Antibody Fv designs against cold shock-like protein CspA from Legionellaceae

Target, whose residues appear below without a chain prefix: MQTGTVIRFNKIKGYGFISENSTGKEIFVHFSNVQSEGYKELKEGQRVNYVLKQGERGEFATQVSIIL

Starting Fv, with VH and VL each numbered sequentially: VH: QVQLPESGPRLVKPSETLSLTCSVSGESISNRYYLWTWIRQHPGKGLEWIGNIYNGSDYDYSPSLKTRLTISIDTSKNQFYLRLNSATAADTAVYYCARISREFSPSIGLILRMDVWGQGTTVTVSS VL: DIVMTQSPLSLPVTPGEPASISCRSSQSVRIYDLGSQLDWYLQKPGQSPQLLIYLVSNRFSGVPDRFSGSGSGTYFTLKISRVEAEDVGVYYCMQSDDDSYTFGQGTKVEIK

Here is the predicted structure of the unmutated complex.
């Protein structure tokens, strides 16, 4: 479980990036891995919890939830 | 099976508004895995992307058309619309609506593909 | 702005022979390490376009295995191993980026 801040999210194409809090590393996020109610989209500046996963094309975020 | 019939007037006078409807059947227009798009094809020419809409409030428009262009959704009718103001002869084309699937696969990548197309409707802009 | 350039623009073929179409982009169509955003569509005479290949090399459902895609960077190729009469039409490559979609100008494949 890591924490980060959403640095950009394309609402239409459904993908974006999270800046990992401790490193500043950019982590890919797809809307299908977001645990939000209603819209499955993130907004710039939102703080999030997530589980980092390793894919063939690099790391990506799963189980993404917004920190209030 | 998903179908996307286009409808609207086939003849539009110069300076008037070109208005088309895409009726979505077999699928909810509100499905979060899809976004909806308009594409046109000028006579004897290739395909040109016009714009997308997602969920009624989020849209991208082609820069060349954005000052005249409105795309909108009516979820209660399961339809989305194209309005292109101040029509000219250069807007004469076959107009298609299409569905774009928005997927991610860790092994394949970010997928944004136009997997369902309407049959197309010809619009002529002429006096 | 990304420009997509196809070659050739016209491709007369004999049934049973191979065909090859190239698509070149003016800059990389890769979004980070998430794959090249390059698709192929076919528009048969009198029909709407249909998806053939997505993300360079993945055949869409129902597309025969005589169609294959390859490429990387700015250069991509669609191959038909043995052309059939039903394969005639105009082939388009297409890229997607953060804001838009851009088609190549098309390659007309026809029986000679």
């Amino acid at each position: 479980m890591q924490t980060g801040t959403v640095i950009r999210f394309n609402k239409i194409k459904g993908y974006g990036f999270i800046s990992e809090n401790s490193t500043g590393k950019e982590i890919f996020v797809h809307f299908s891995n977001v645990q939000s109610e209603g819209y499955k989209e993130l907004k710039e500046g939102q703080r999030v919890n997530y589980v980092l996963k390793q894919g063939e094309r690099g790391e990506f975020a799963t189980q993404v939830s917004i920190i209030l | 099976q998903v179908q996307l019939p286009e409808s609207g007037p086939r003849l539009v006078k110069p300076s008037e508004t070109l208005s088309l409807t895409c009726s979505v059947s077999g699928e909810s227009i509100s499905n979060r895995y899809y976004l909806w798009t308009w594409i046109r094809q000028h006579p004897g020419k290739g395909l040109e992307w016009i714009g997308n809409i997602y969920n009624g409030s989020d849209y991208d428009y082609s820069p060349s058309l954005k000052t005249r262009l409105t795309i909108s959704i009516d979820t209660s009718k399961n339809q989305f619309y194209l309005r292109l103001n101040s029509a000219t002869a250069a807007d004469t084309a076959v107009y298609y609506c299409a569905r774009i699937s928005r997927e991610f696969s860790p092994s394949i990548g970010l997928i944004l593909r136009m997997d369902v197309w309407g049959q197309g409707t010809t619009v002529t802009v002429s006096s | 702005d990304i420009v997509m350039t196809q070659s050739p623009l016209s491709l007369p073929v004999t049934p049973g022979e191979p065909a090859s179409i190239s698509c070149r982009s003016s800059q990389s169509v890769r979004i980070y390490d998430l794959g090249s955003q390059l698709d192929w569509y076919l528009q048969k005479p009198g029909q709407s376009p249909q998806l053939l290949i997505y993300l360079v090399s993945n055949r869409f459902s129902g597309v025969p295995d005589r169609f294959s895609g390859s490429g990387s960077g700015t250069y991509f190729t669609l191959k038909i191993s043995r052309v059939e009469a039903e394969d005639v039409g105009v082939y388009y490559c297409m890229q997607s980026d953060d804001d838009s979609y851009t088609f190549g100008q098309g390659t007309k494949v026809e029986i000679k």

None of these binders was made or tested; all structures and binding effects were computed.

Round 1. In CDR-H3, VH Leu110, which lay against target Tyr15, was changed to Ile, and VH Leu112, against target Lys13, to Asp. Applied to the reference (the best design so far, here the starting Fv), the pair was predicted to be binding-neutral and was not kept. Ile110 added contact with Phe28 and Asp112 formed a salt bridge with Lys13, but VH Tyr54 left Ile12, possibly offsetting those gains.

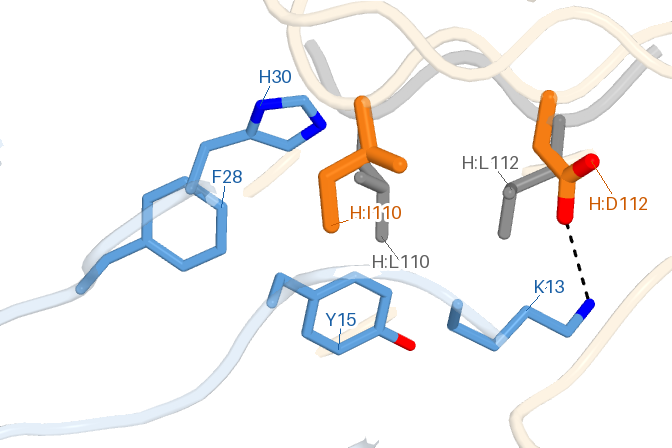
VH Leu110 to Ile and Leu112 to Asp near Lys13, Tyr15 and Phe28, with old side chains gray, new ones orange and target residues blue. Only one of the repeated predictions is pictured each time, with dashes for its possible hydrogen bonds; the description keeps to bonds found in a majority of the models.

Round 2. VH Arg102 to His was paired with VL Ser96 to Glu. The CDR-H3 arginine had hydrogen-bonded to the backbone of Lys11 and Ile12 and rested on Lys13 and Phe31; the CDR-L3 serine had no lasting contact. The variant was modelled as a far worse binder than the reference. His102 bonded to the Lys13 backbone instead, and Glu96 only grazed Lys13. Histidine probably lacked the reach to replace arginine's bonds, though Glu96 may have contributed.

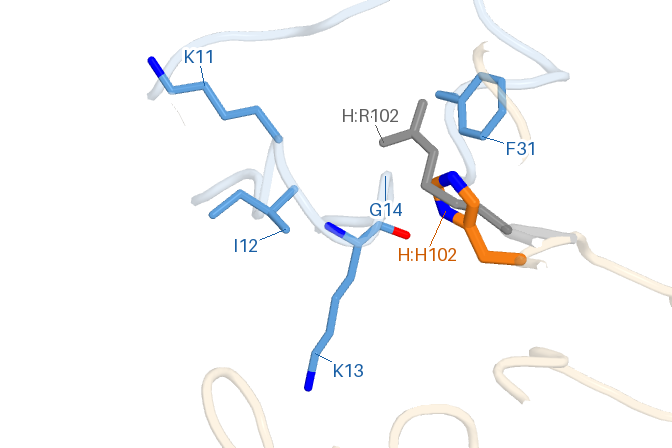
VH Arg102 to His beside Lys11, Ile12, Lys13 and Phe31.

Round 3. VL Ile31, against Tyr15 in CDR-L1, became Phe, and VL Ser96 became Arg. There was reason to expect weaker binding. Phe31 touched Tyr15 and Phe28, and Arg96 brushed Arg57, but the Fv adopted a different pose, suggesting that the original arrangement accommodated one or both larger side chains poorly.

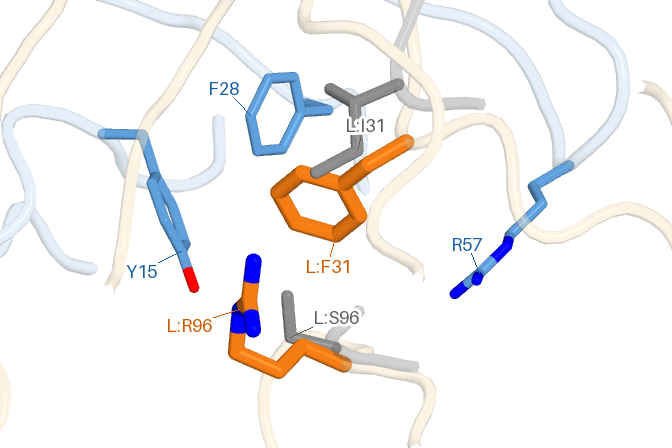
VL Ile31 to Phe and Ser96 to Arg near Tyr15, Phe28 and Arg57, with the old binder overlaid on the new pose.

Round 4. VH Gly109 to Ala and VL Asp33 to Gln replaced two residues that skimmed Arg57. The computed verdict was that binding worsened. Ala109 settled against Arg57, while Gln33 made only glancing contacts. Losing a negative charge near Arg57, or glycine's flexibility in CDR-H3, may have been the cost.

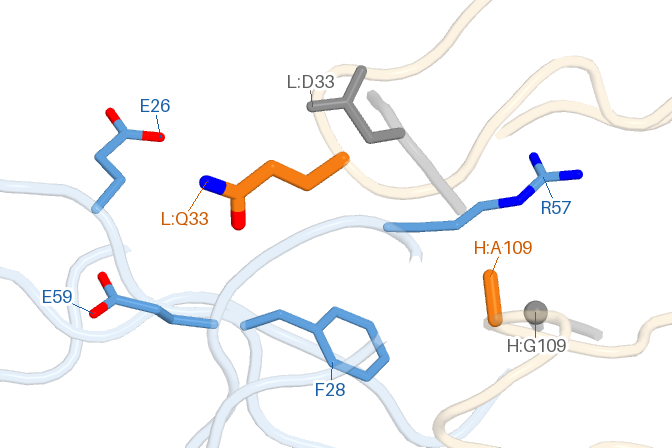
VL Asp33 to Gln and VH Gly109 to Ala near Glu26, Phe28, Arg57 and Glu59.

Round 5. VH Phe104, which sat against Phe28, His30 and Phe60, became Trp, and VL Leu34, against Phe28, became Gly. Together they had no predicted net effect, and the reference stood. Trp104 kept the same partners, suggesting room for a larger ring. Gly34 lost its contact, while neighboring VL Asp33 gained a salt bridge with Arg57.

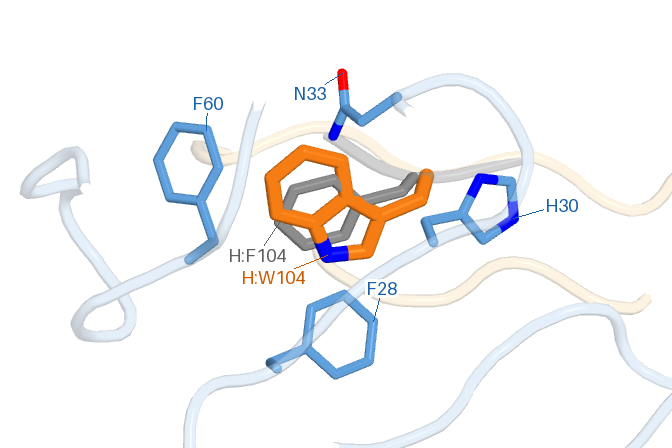
VH Phe104 to Trp among Phe28, His30 and Phe60.

Round 6. VH Arg32, lying on Phe31 and Lys40 in CDR-H1, became Ala, and VH Gly109, at the edge of Arg57, became Asp. The model made this a worse binder than the reference. Asp109 formed a salt bridge with Arg57, but VH Ile108 lost its backbone hydrogen bond there, and Ala32 scarcely reached Phe31. The new charge pair apparently did not repay those losses.

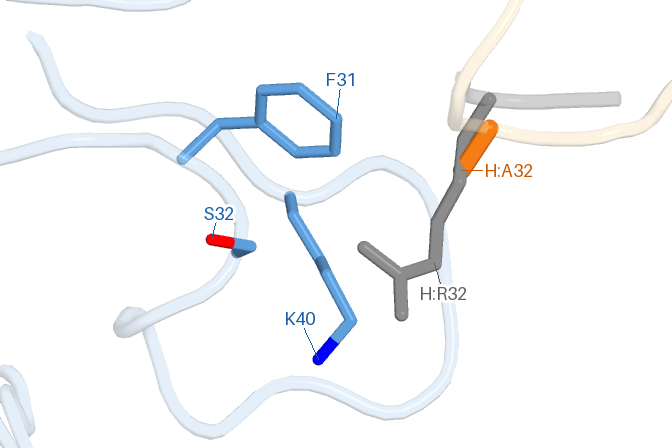
VH Arg32 to Ala near Phe31, Ser32 and Lys40.

Round 7. VH Gly56, without a stable contact in CDR-H2, became Asn, and VH Leu112, against Lys13, became Ile. Binding was expected to be stronger, and this became the reference. Asn56 remained uninvolved and Ile112 stayed on Lys13. Elsewhere, hydrogen bonds appeared from VH Arg102 to His30, VH Pro106 to Arg57 and VL Tyr32 to Glu26, although VH Ile108 lost its own. The benefit may have come indirectly, through loop shape.

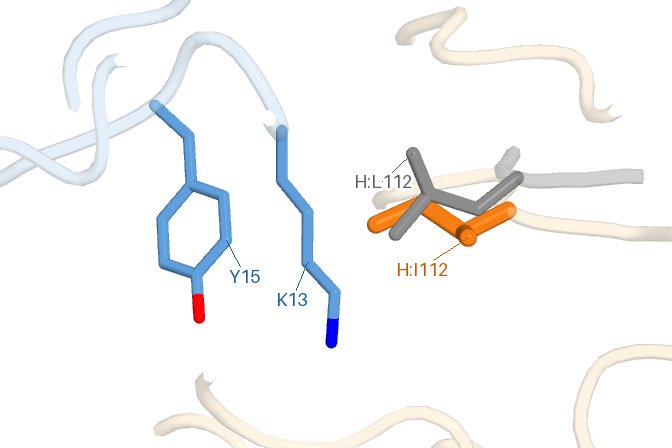
VH Leu112 to Ile beside Lys13 and Tyr15.

Round 8. VH Leu35, resting on Ile12, became Ile, and VH Tyr59, which grazed Ile12, became Arg. Predicted binding worsened sharply. Ile35 still met Ile12, but VH Arg102 lost its bonds to Ile12 and His30, and Arg59 lay close to Lys11. Altered branching or repulsion between positive charges could have disturbed the fit around this target loop.

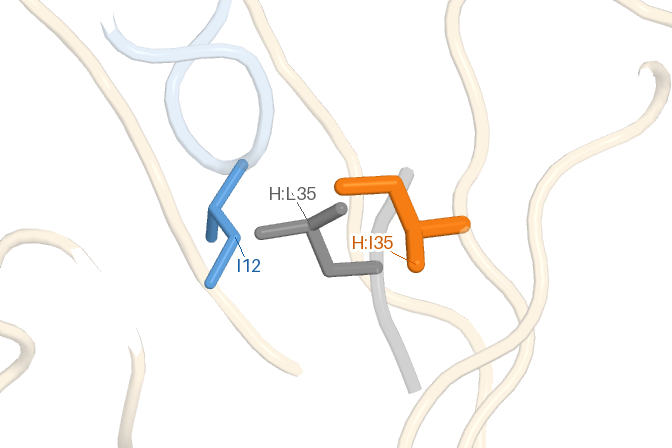
VH Leu35 to Ile beside Ile12.

Round 9. VL Leu34, against Phe28, became Gln, and VL Tyr101, against Lys13 in CDR-L3, became Glu. Applied to the reference, the changes favored binding in the model, and both were carried forward. Gln34 stayed on Phe28, Glu101 formed a salt bridge with Lys13, and VH Ile108 regained its bond to Arg57. Pairing the lysine's charge was a plausible reason, though neither change was tried alone.

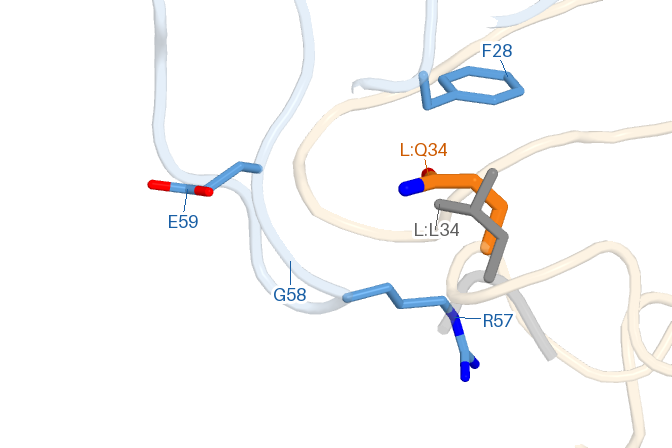
VL Leu34 to Gln near Phe28, Arg57 and Glu59.

Round 10. Two aromatics became Ile: VH Phe104, against Phe28, His30 and Phe60, and VL Tyr32, against Phe17 and Glu26. The variant was a worse predicted binder than the reference. Ile104 and VH Pro106 both lost Phe60, and Ile32 retained only Phe17. The smaller side chains probably covered the target's exposed rings less well.

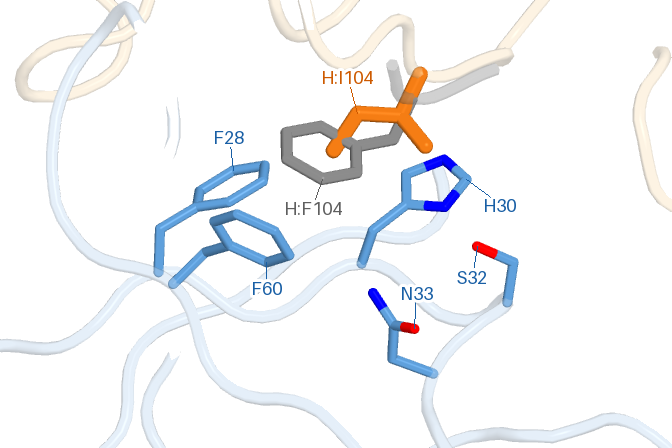
VH Phe104 to Ile near Phe28, His30 and Phe60.

Round 11. VH Phe104, on that same aromatic patch, and VH Gly109, just touching Arg57, both became Ser. There was again reason to expect weaker binding. Ser104 held only His30; Ser109 met Phe28 and Phe60, while VH Pro106 and Ile108 lost backbone hydrogen bonds. The loop seemed to rearrange without making up for the missing ring.

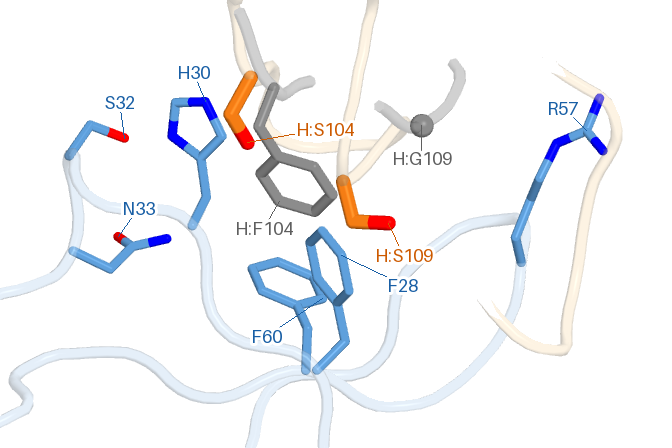
VH Phe104 to Ser and Gly109 to Ser near Phe28, His30, Arg57 and Phe60.

Round 12. VH Pro106, which touched Phe60 and bonded to the Glu56 backbone, became Leu. VL Asp97, whose backbone bonded to Lys13, became Gly. Computed binding held steady, so neither was kept. Leu106 preserved both contacts and added Lys53. Gly97 lost its bond, but the VL Ser96 backbone took up Lys13, perhaps compensating.

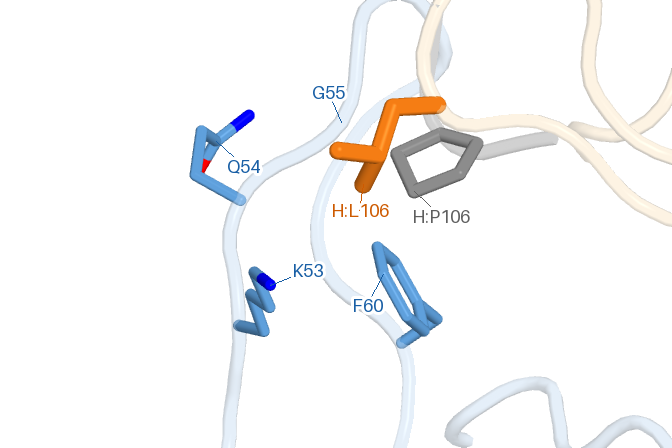
VH Pro106 to Leu near Lys53, Gly55 and Phe60.

Round 13. VH Tyr33, against Phe31 and Ser32, became Leu, and VL Leu55, marginally touching Arg57 from CDR-L2, became Tyr. The pair was binding-neutral in the prediction, leaving the reference unchanged. Leu33 hardly reached Phe31, whereas Tyr55 lay against Arg57 and hydrogen-bonded to it. The loss and gain may have cancelled.

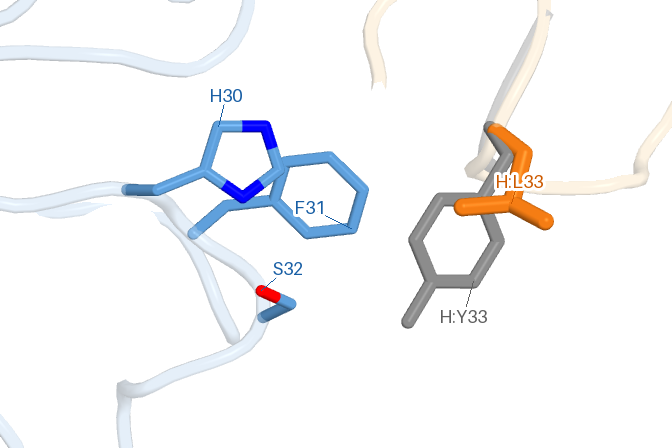
VH Tyr33 to Leu near His30, Phe31 and Ser32.

Round 14. VH Phe104, on Phe28, His30 and Phe60, became Tyr, and VH Ile108, bonded through its backbone to Arg57, became Val. The variant was modelled as binding about as well as the reference, which stayed. Both positions kept their contacts, as suited a retained ring and a bond that needed no particular side chain.

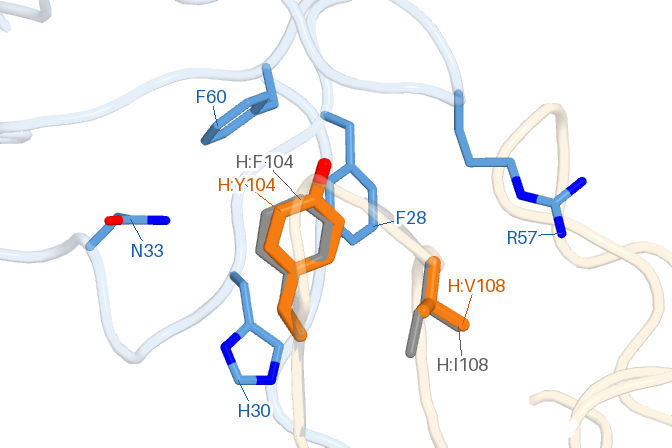
VH Phe104 to Tyr and Ile108 to Val near Phe28, His30, Arg57 and Phe60.

Round 15. VH Arg102, hydrogen-bonded to Lys11, Ile12 and His30, became Met, and VL Glu101, salt-bridged to Lys13, became Gln. Binding was expected to be much weaker. The model could not place the variant reliably, so its contacts were unknown. Removing both arginine's hydrogen-bond donors and glutamate's charge probably loosened the hold on the Lys11 to Lys13 loop.

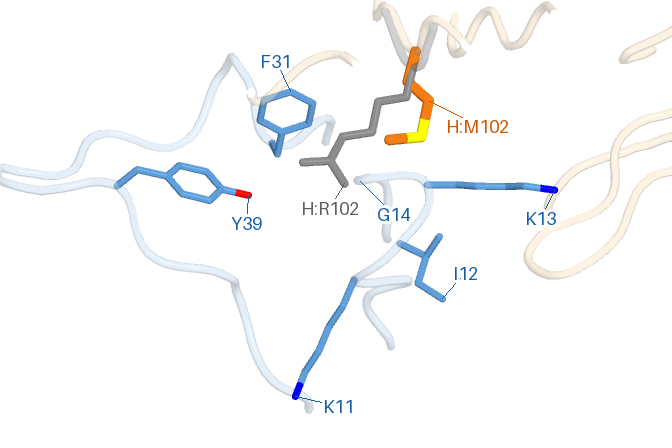
VH Arg102 to Met near Lys11, Ile12, Lys13 and Phe31, with the variant overlaid on the earlier design's pose.

Round 16. VH Asn55, with no persistent contact in CDR-H2, became Leu, and VL Asp97, backbone-bonded to Lys13, became Phe. Predicted binding improved, and both were kept. Leu55 and neighboring VH Asn56 now met Tyr39, and the Phe97 backbone bonded to Tyr15, while VL Asp98 lost its bond there. Nonpolar contact with Tyr39 may have helped, but the two contributions were not separated.

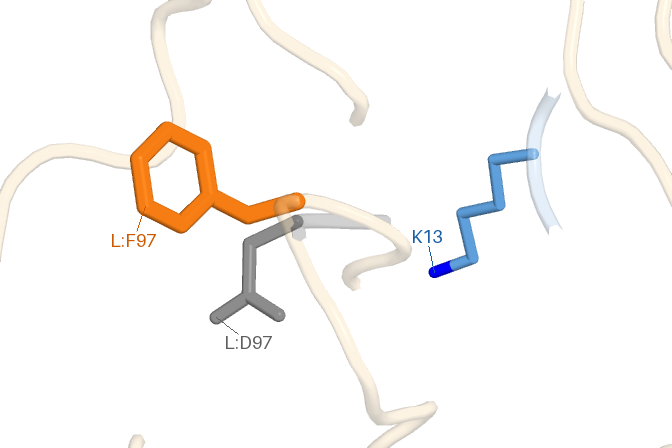
VL Asp97 to Phe near Lys13.

The round 16 design was the best overall, with a confidently modelled interface and far better predicted binding than the start. It carried VH Leu55, Asn56 and Ile112, and VL Gln34, Phe97 and Glu101.

Final Fv: VH: QVQLPESGPRLVKPSETLSLTCSVSGESISNRYYLWTWIRQHPGKGLEWIGNIYLNSDYDYSPSLKTRLTISIDTSKNQFYLRLNSATAADTAVYYCARISREFSPSIGLIIRMDVWGQGTTVTVSS VL: DIVMTQSPLSLPVTPGEPASISCRSSQSVRIYDQGSQLDWYLQKPGQSPQLLIYLVSNRFSGVPDRFSGSGSGTYFTLKISRVEAEDVGVYYCMQSFDDSETFGQGTKVEIK

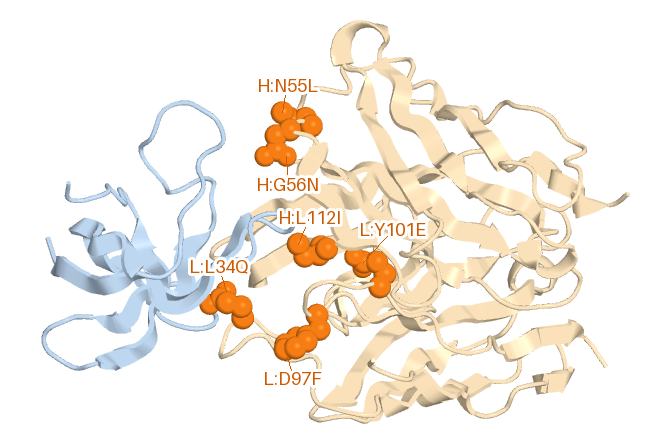
The whole final complex, with the target pale blue, the binder pale orange and side chains differing from the start as orange spheres.

The predictions favored a binder that held two regions of CspA. The Lys11 to Lys13 loop was best served by VH Arg102 bonding to its backbone, VH Leu35 and Ile112 supplying nonpolar contact, and VL Glu101 pairing with Lys13. The aromatic face called for a ring at VH 104, whether Phe, Tyr or Trp, over Phe28, His30 and Phe60, with VH Leu110 and VL Ile31 and Tyr32 covering Tyr15 and Phe17. At the edges, the best design had VH Arg32 on Phe31 and Lys40, VH Leu55 on Tyr39, and CDR-H3 backbone bonds to Glu56 and Arg57.

Since every change came in a pair, the cautions remained inferences. The predictions argued against replacing VH Arg102 or Gly109, shrinking VH Phe104, putting a long charged residue at VL 96, or combining VH Ile35 with Arg59. A new salt bridge did not by itself ensure better predicted binding when other contacts were lost.